The target is the 16S rRNA (guanine(966)-N(2))-methyltransferase RsmD from Flavobacteriales: MRIISGIKRGQKIIYPKNSNIRPTTDFAKEALFNILNNNYQFSKINVLDLFAGTGNISFEFASRGCKNITCIDINNSIINSLKKSKVKFDFNIKVIQSDALKFLEVCKEDFEIIFCDPPFTFRYYDSIIDKINERNLLKKNGTLIIEHDNNNRFENCYLNKRYGNVNFSFFANE

The starting design is a 70-residue minibinder: QLTPDEYADSLPPEDKIELQREIERVFNRKYPNFRDKLDAIKDEEEQKRFGQKAFNSSLEEAVEILKRRR

The site consists mostly of target loops and centres on the stretch from Phe120 to Tyr124, with Asn20 and Arg22 on another loop. At the start, binder helix 1 meets the target's Arg123 and Tyr124, helix 2 runs along the central stretch, helix 3 lies against Phe120 and Arg22, and helix 4 reaches Asn150 and Arg162. All structures and outcomes here are computed predictions, not laboratory measurements.

What does Q52R do, putting a longer, positively charged side chain on binder helix 4?

Result: The change is predicted to be neutral. Binder Gln52 only grazes the target's Asn151, whereas Arg52 forms a hydrogen bond with it. The new bond brings no clear advantage in this setting, so the starting sequence remains the best design so far.

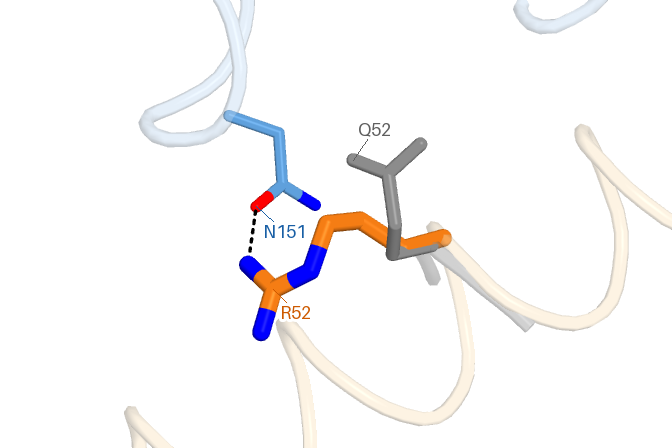
Q52R is shown beside target Asn151, with the old side chain in gray, the new one in orange and the target in blue. In every panel, a dashed line is a polar contact in that particular model; the text goes by what most predictions agree on, which may be fewer bonds.

How does K16R, an exchange of one positive residue for another in helix 2, fare?

Result: It is predicted to be tolerated, with no gain. Like the lysine, binder Arg16 rests against target Tyr124, and it adds a hydrogen bond to target Ser127. Meanwhile, binder Gln20 loses its contact with that tyrosine, so the two effects may cancel. Lys16 stays.

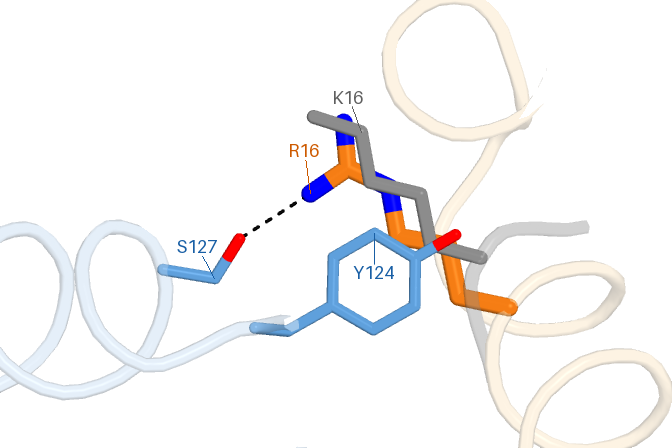
K16R is shown with target Tyr124 and Ser127.

What happens when R35F replaces a charge in helix 3 with an aromatic ring?

Result: Computed binding goes up. Binder Arg35 lies against target Arg22, bringing two positive charges together. Phe35 keeps that contact without the charge and also lies against target Asn20 and Ile21. Relief from repulsion and a broader fit probably outweigh the contacts lost elsewhere, between binder Lys48 and target Asn150 and between binder Phe55 and target Arg123. R35F is carried forward.

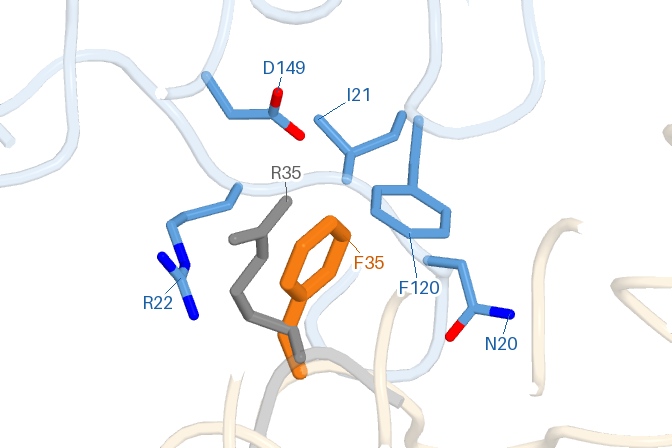
R35F is shown with target Asn20, Ile21, Arg22, Phe120 and Asp149.

What about F35L, which puts a branched aliphatic side chain at the same position?

Result: This variant is a poorer predicted binder. Leu35 touches the same target residues as Phe35, namely Asn20, Ile21 and Arg22, so the contact partners alone do not explain the drop. A broad, flat ring may cover this loop better than the smaller leucine can. Phe35 is kept.

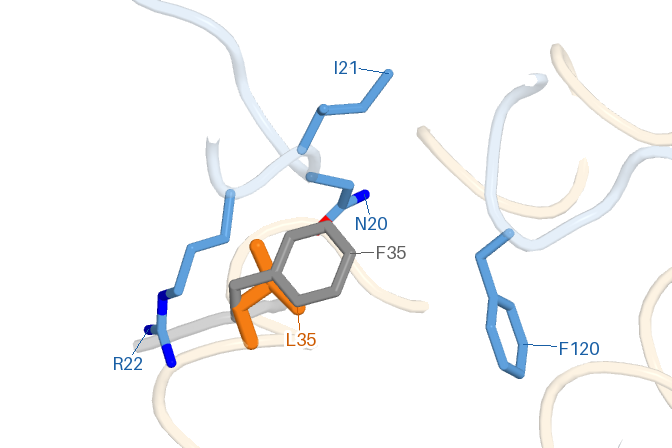
F35L is shown with target Asn20, Ile21, Arg22 and Phe120.

How does the neighbouring position in helix 3 respond to F34N, a small polar replacement?

Result: The change is predicted to be severely damaging. Binder Phe34 sits against target Phe120 and makes a backbone hydrogen bond with target Asn20. Asn34 keeps the bond but loses the packing, which points to the hydrophobic contact between the two rings as the important part. A new contact between binder Lys48 and target Asn151 does not compensate, and Phe34 stays.

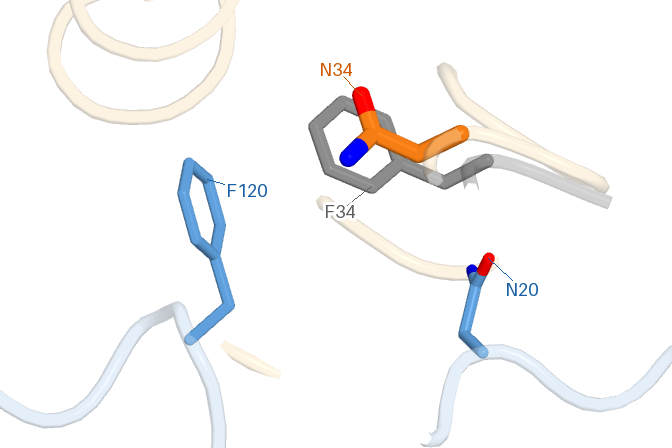
F34N is shown with target Asn20 and Phe120.

What follows from P13L, near the beginning of helix 2?

Result: It is predicted to be beneficial. Binder Pro13 has no consistent contact with the target, while Leu13 reaches Leu101 and Glu105 on the target's surface. Binder Glu14 also gains a salt bridge to target Lys102, and binder Phe55 regains target Arg123, although binder Ile17 and Gln20 lose touch with target Leu101 and Tyr124, respectively. The leucine probably helps by extending the hydrophobic interface, and removing proline may also let the helix settle differently. P13L joins R35F in the best design so far.

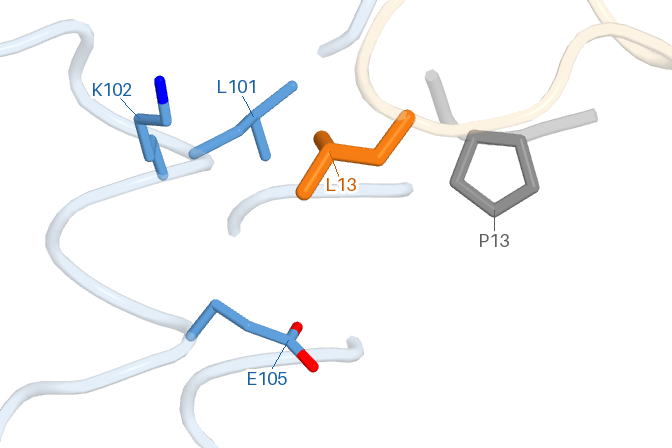
P13L is shown with target Leu101, Lys102 and Glu105.

What does Q52R do in a binder that now carries P13L+R35F?

Result: Here it is predicted to be advantageous. Binder Gln52 again only brushes target Asn151, but Arg52 now packs against that residue as well as hydrogen bonding to it. The closer fit may be why a previously neutral change helps, a reminder that an outcome can depend on the rest of the sequence. Q52R is carried forward.

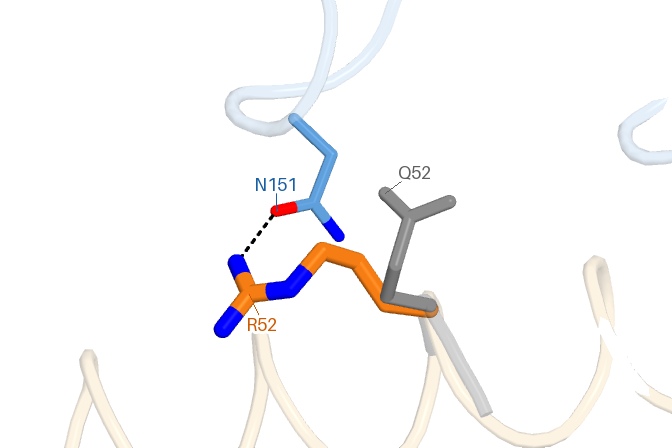
Q52R is shown with target Asn151.

What is the effect of F35Y, which adds a hydroxyl to this helix 3 ring?

Result: Computed binding is about the same. In the current design, binder Phe35 touches target Asn20, Arg22 and Phe120. Tyr35 keeps the first two and trades Phe120 for Ile21, while binder Tyr31 gains a backbone hydrogen bond with target Asn20. Together with the arginine and leucine results, this suggests that the aromatic ring is what suits the position. Phe35 remains.

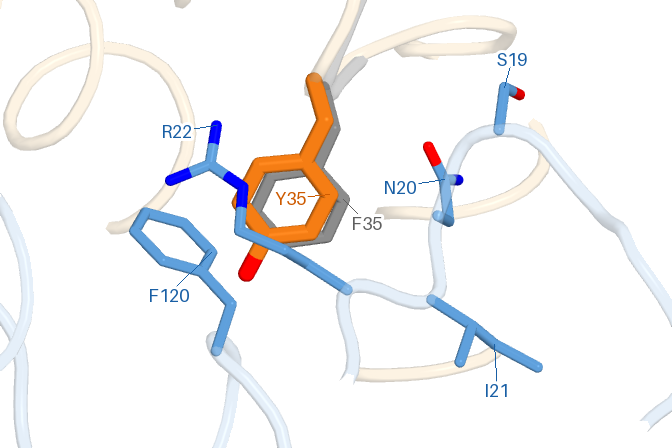
F35Y is shown with target Ser19, Asn20, Ile21, Arg22 and Phe120.

How does R52Y, placing an aromatic side chain on helix 4, compare?

Result: Computed binding goes down. Binder Tyr52 still lies against target Asn151, but its hydrogen bond now goes to that residue's backbone. Binder Tyr31 also gains a backbone hydrogen bond with target Asn20. Arginine's flexible reach and bonding geometry may suit this polar spot better than a rigid ring does, and Arg52 is retained.

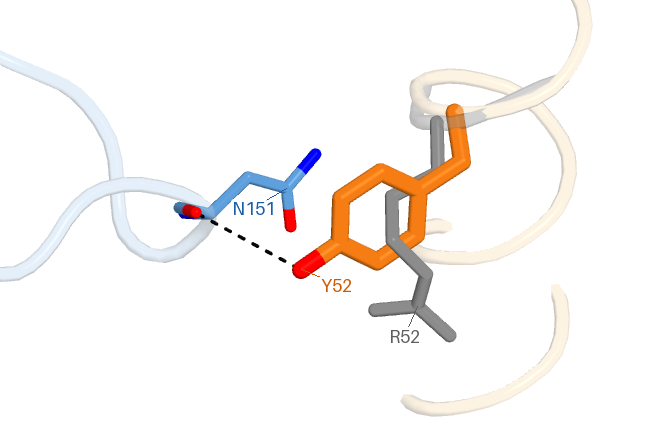
R52Y is shown with target Asn151.

What happens when E24K reverses a charge in helix 2?

Result: The variant is a better predicted binder. Binder Glu24 only skims target Thr121, and Lys24 makes similarly faint contact with Thr121 and Asn75. Elsewhere, target Arg123 gains a backbone hydrogen bond with binder Asp5 and a contact with binder Gln20, while losing one with binder Ala8. The lysine's own contacts do not explain the gain, which could come from longer-range electrostatics or a small shift of the binder. The best design so far now carries P13L+E24K+R35F+Q52R.

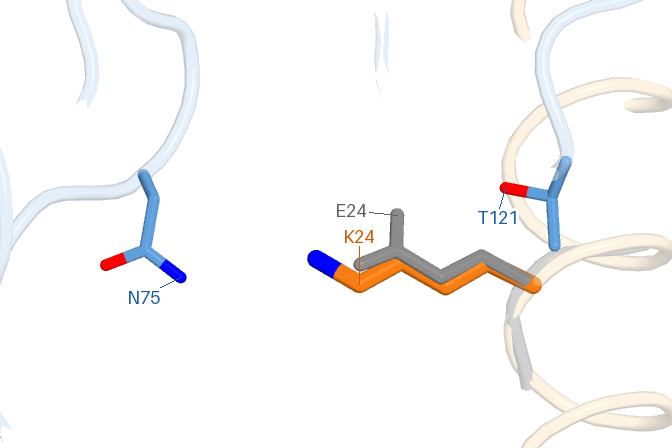
E24K is shown with target Asn75 and Thr121.

What comes of A8G, the removal of a methyl group from helix 1?

Result: It is predicted to be strongly deleterious. Binder Ala8 nestles against target Tyr124 and shares a backbone hydrogen bond with it. With Gly8, the binder cannot be placed reliably on the target, so there are no trustworthy new contacts to compare. Lost packing and glycine's tendency to destabilize helices are both plausible causes. Ala8 stays.

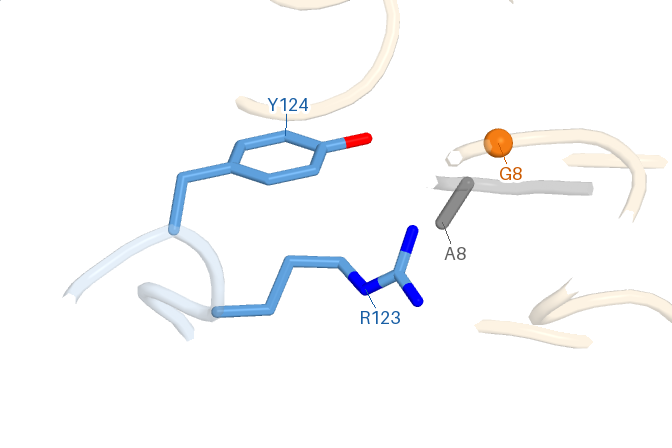
A8G is shown with target Arg123 and Tyr124.

How does F27S, exchanging a ring in helix 2 for a short polar side chain, turn out?

Result: Computed binding goes down sharply. Binder Phe27 spans two target loops, touching Asn20 on one and Phe120 and Thr121 on the other. Ser27 hardly reaches the latter pair, and binder Phe34 loses its backbone hydrogen bond with target Asn20. Serine probably leaves a gap in the hydrophobic centre of the interface. Phe27 is kept.

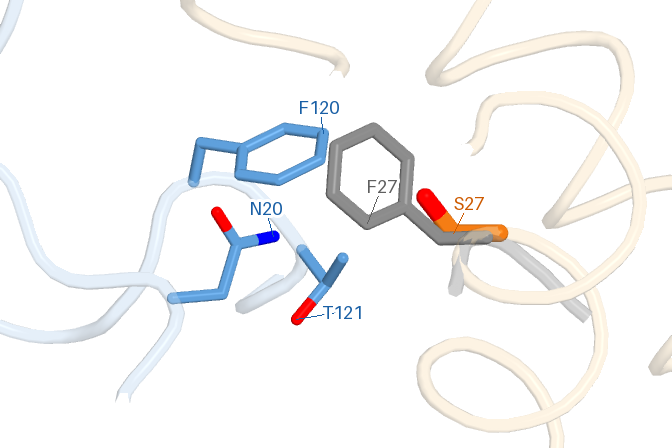
F27S is shown with target Asn20, Phe120 and Thr121.

And Y31N, in the binder loop between helices 2 and 3?

Result: The change is predicted to be neutral. Both Tyr31 and Asn31 make only glancing contact with target Asn20, so this ring seems to contribute little. Binder Gln20 stops packing against target Arg123 and Tyr124, and binder Phe27 against target Asn20, with no evident cost. The design keeps Tyr31.

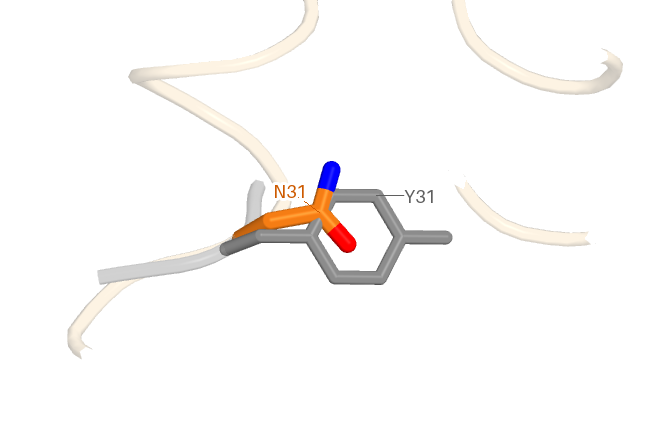
Y31N is shown with no target residue close enough to be drawn.

What does Q20E do, turning an amide in helix 2 into an acid of similar size?

Result: It is predicted to be damaging. Binder Gln20 hydrogen bonds to the backbone of target Thr121 and Arg123. Glu20 keeps the bond to Arg123 and the packing against target Phe122 and Tyr124, but loses the bond to Thr121 and the packing against Arg123. That arginine also loses its backbone bond with binder Asp5 and gains contact with binder Ala8. A likely reason for the drop is that glutamine can both donate and accept hydrogen bonds, whereas charged glutamate can only accept them. Gln20 stays.

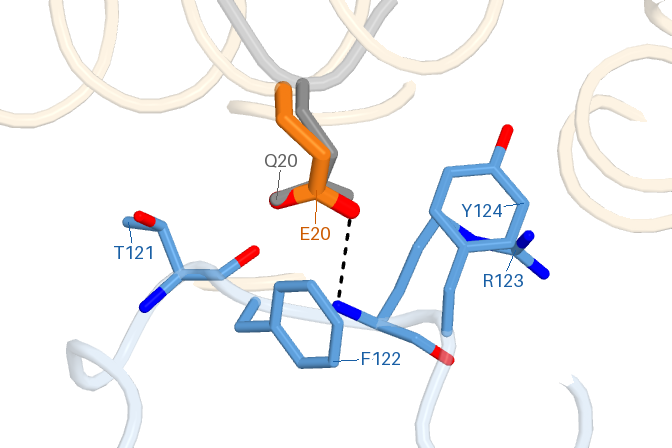
Q20E is shown with target Thr121, Phe122, Arg123 and Tyr124.

How does F34Y, adding a hydroxyl in helix 3, affect the design?

Result: It is predicted to be tolerated, without improvement. Binder Tyr34 preserves both the contact with target Phe120 and the backbone hydrogen bond with target Asn20. Binder Phe35 gains a backbone bond with target Arg22, and binder Ala54 now touches target Phe120. The contrast with asparagine supports the idea that position 34 needs a large side chain able to pack there. Phe34 is retained.

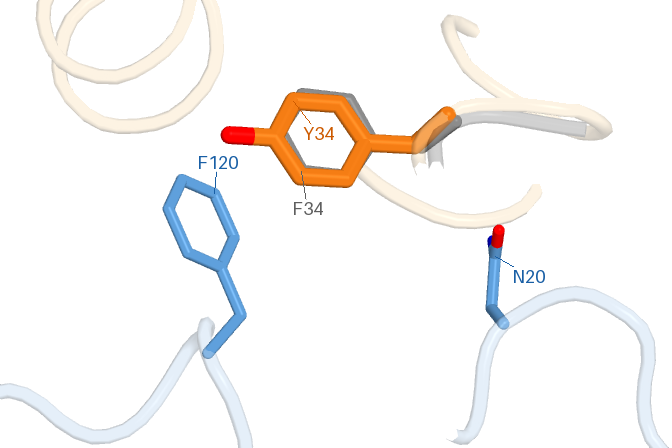
F34Y is shown with target Asn20 and Phe120.

What happens when D9I makes an acidic position in helix 1 hydrophobic?

Result: This variant is a poorer predicted binder. Binder Asp9 forms a salt bridge with target Arg123, whereas Ile9 can only lean against it. Two hydrogen bonds also disappear: the backbone bond between binder Asp5 and that arginine, and the bond between binder Lys16 and target Ser127. Nonpolar contact appears to be an inadequate substitute for charge pairing here, and Asp9 stays.

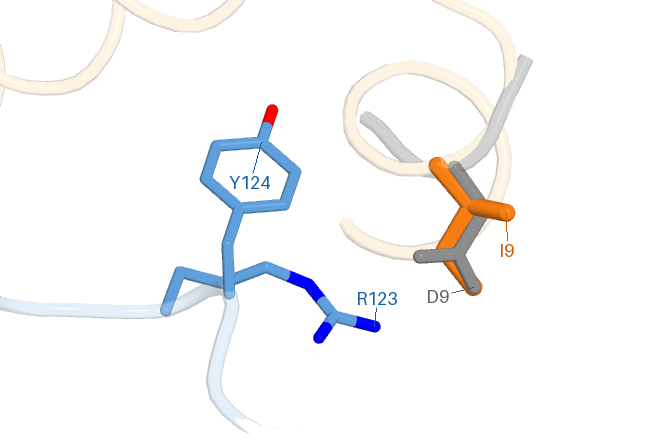
D9I is shown with target Arg123 and Tyr124.

What is the effect of Q47N, which shortens an amide side chain in helix 4?

Result: Computed binding is essentially unchanged. Binder Gln47 just brushes target Asn165, and Asn47 has no lasting target contact, as might be expected at the rim of an interface. Binder Phe34 loses its backbone bond with target Asn20, and binder Phe35 its contact with target Ile21, with no clear penalty. Gln47 is kept.

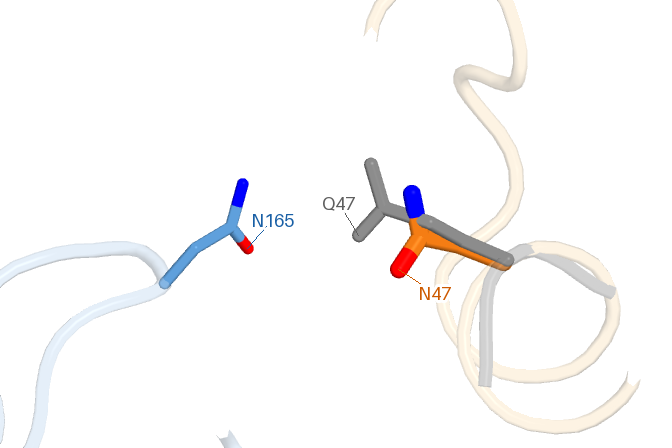
Q47N is shown with target Asn165.

The best design overall carries P13L+E24K+R35F+Q52R. It is a far better predicted binder than the starting design, and its interface is modelled with confidence. Its sequence is: QLTPDEYADSLPLEDKIELQREIKRVFNRKYPNFFDKLDAIKDEEEQKRFGRKAFNSSLEEAVEILKRRR

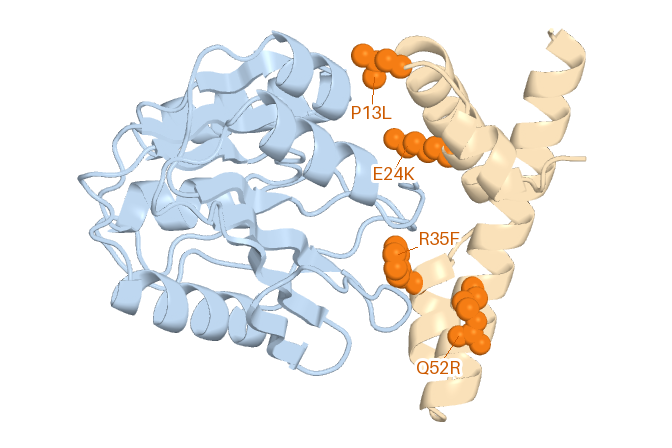
The whole final complex is shown with the target in pale blue, the binder in pale orange and the side chains that differ from the start as orange spheres.

Against this target, the predictions favor a cluster of aromatic side chains around the target's Phe120 and its loop from Asn20 to Arg22. Binder Phe27, Phe34 and Phe35 supply it, and tyrosine does about as well at 34 or 35. Along the target's Thr121 to Tyr124, they favor binder Ala8 close against the tyrosine, Asp9 paired with the arginine, and Gln20 hydrogen bonding to the backbone.

Further out, the predictions favor leucine at binder position 13 against target Leu101, and arginine at binder position 52 against target Asn151, though that gain appears only in the design carrying P13L+R35F. They also prefer lysine to glutamate at binder position 24, for reasons the contacts leave open. Binder Asp5, Glu14, Asp39 and Glu44 form salt bridges with target Arg123, Lys102, Arg22 and Arg162, respectively, but no variant changes these positions.

The predictions weigh most heavily against small polar residues at binder positions 27 and 34 and glycine at 8. They also disfavor arginine or leucine at 35, glutamate at 20, isoleucine at 9 and tyrosine at 52.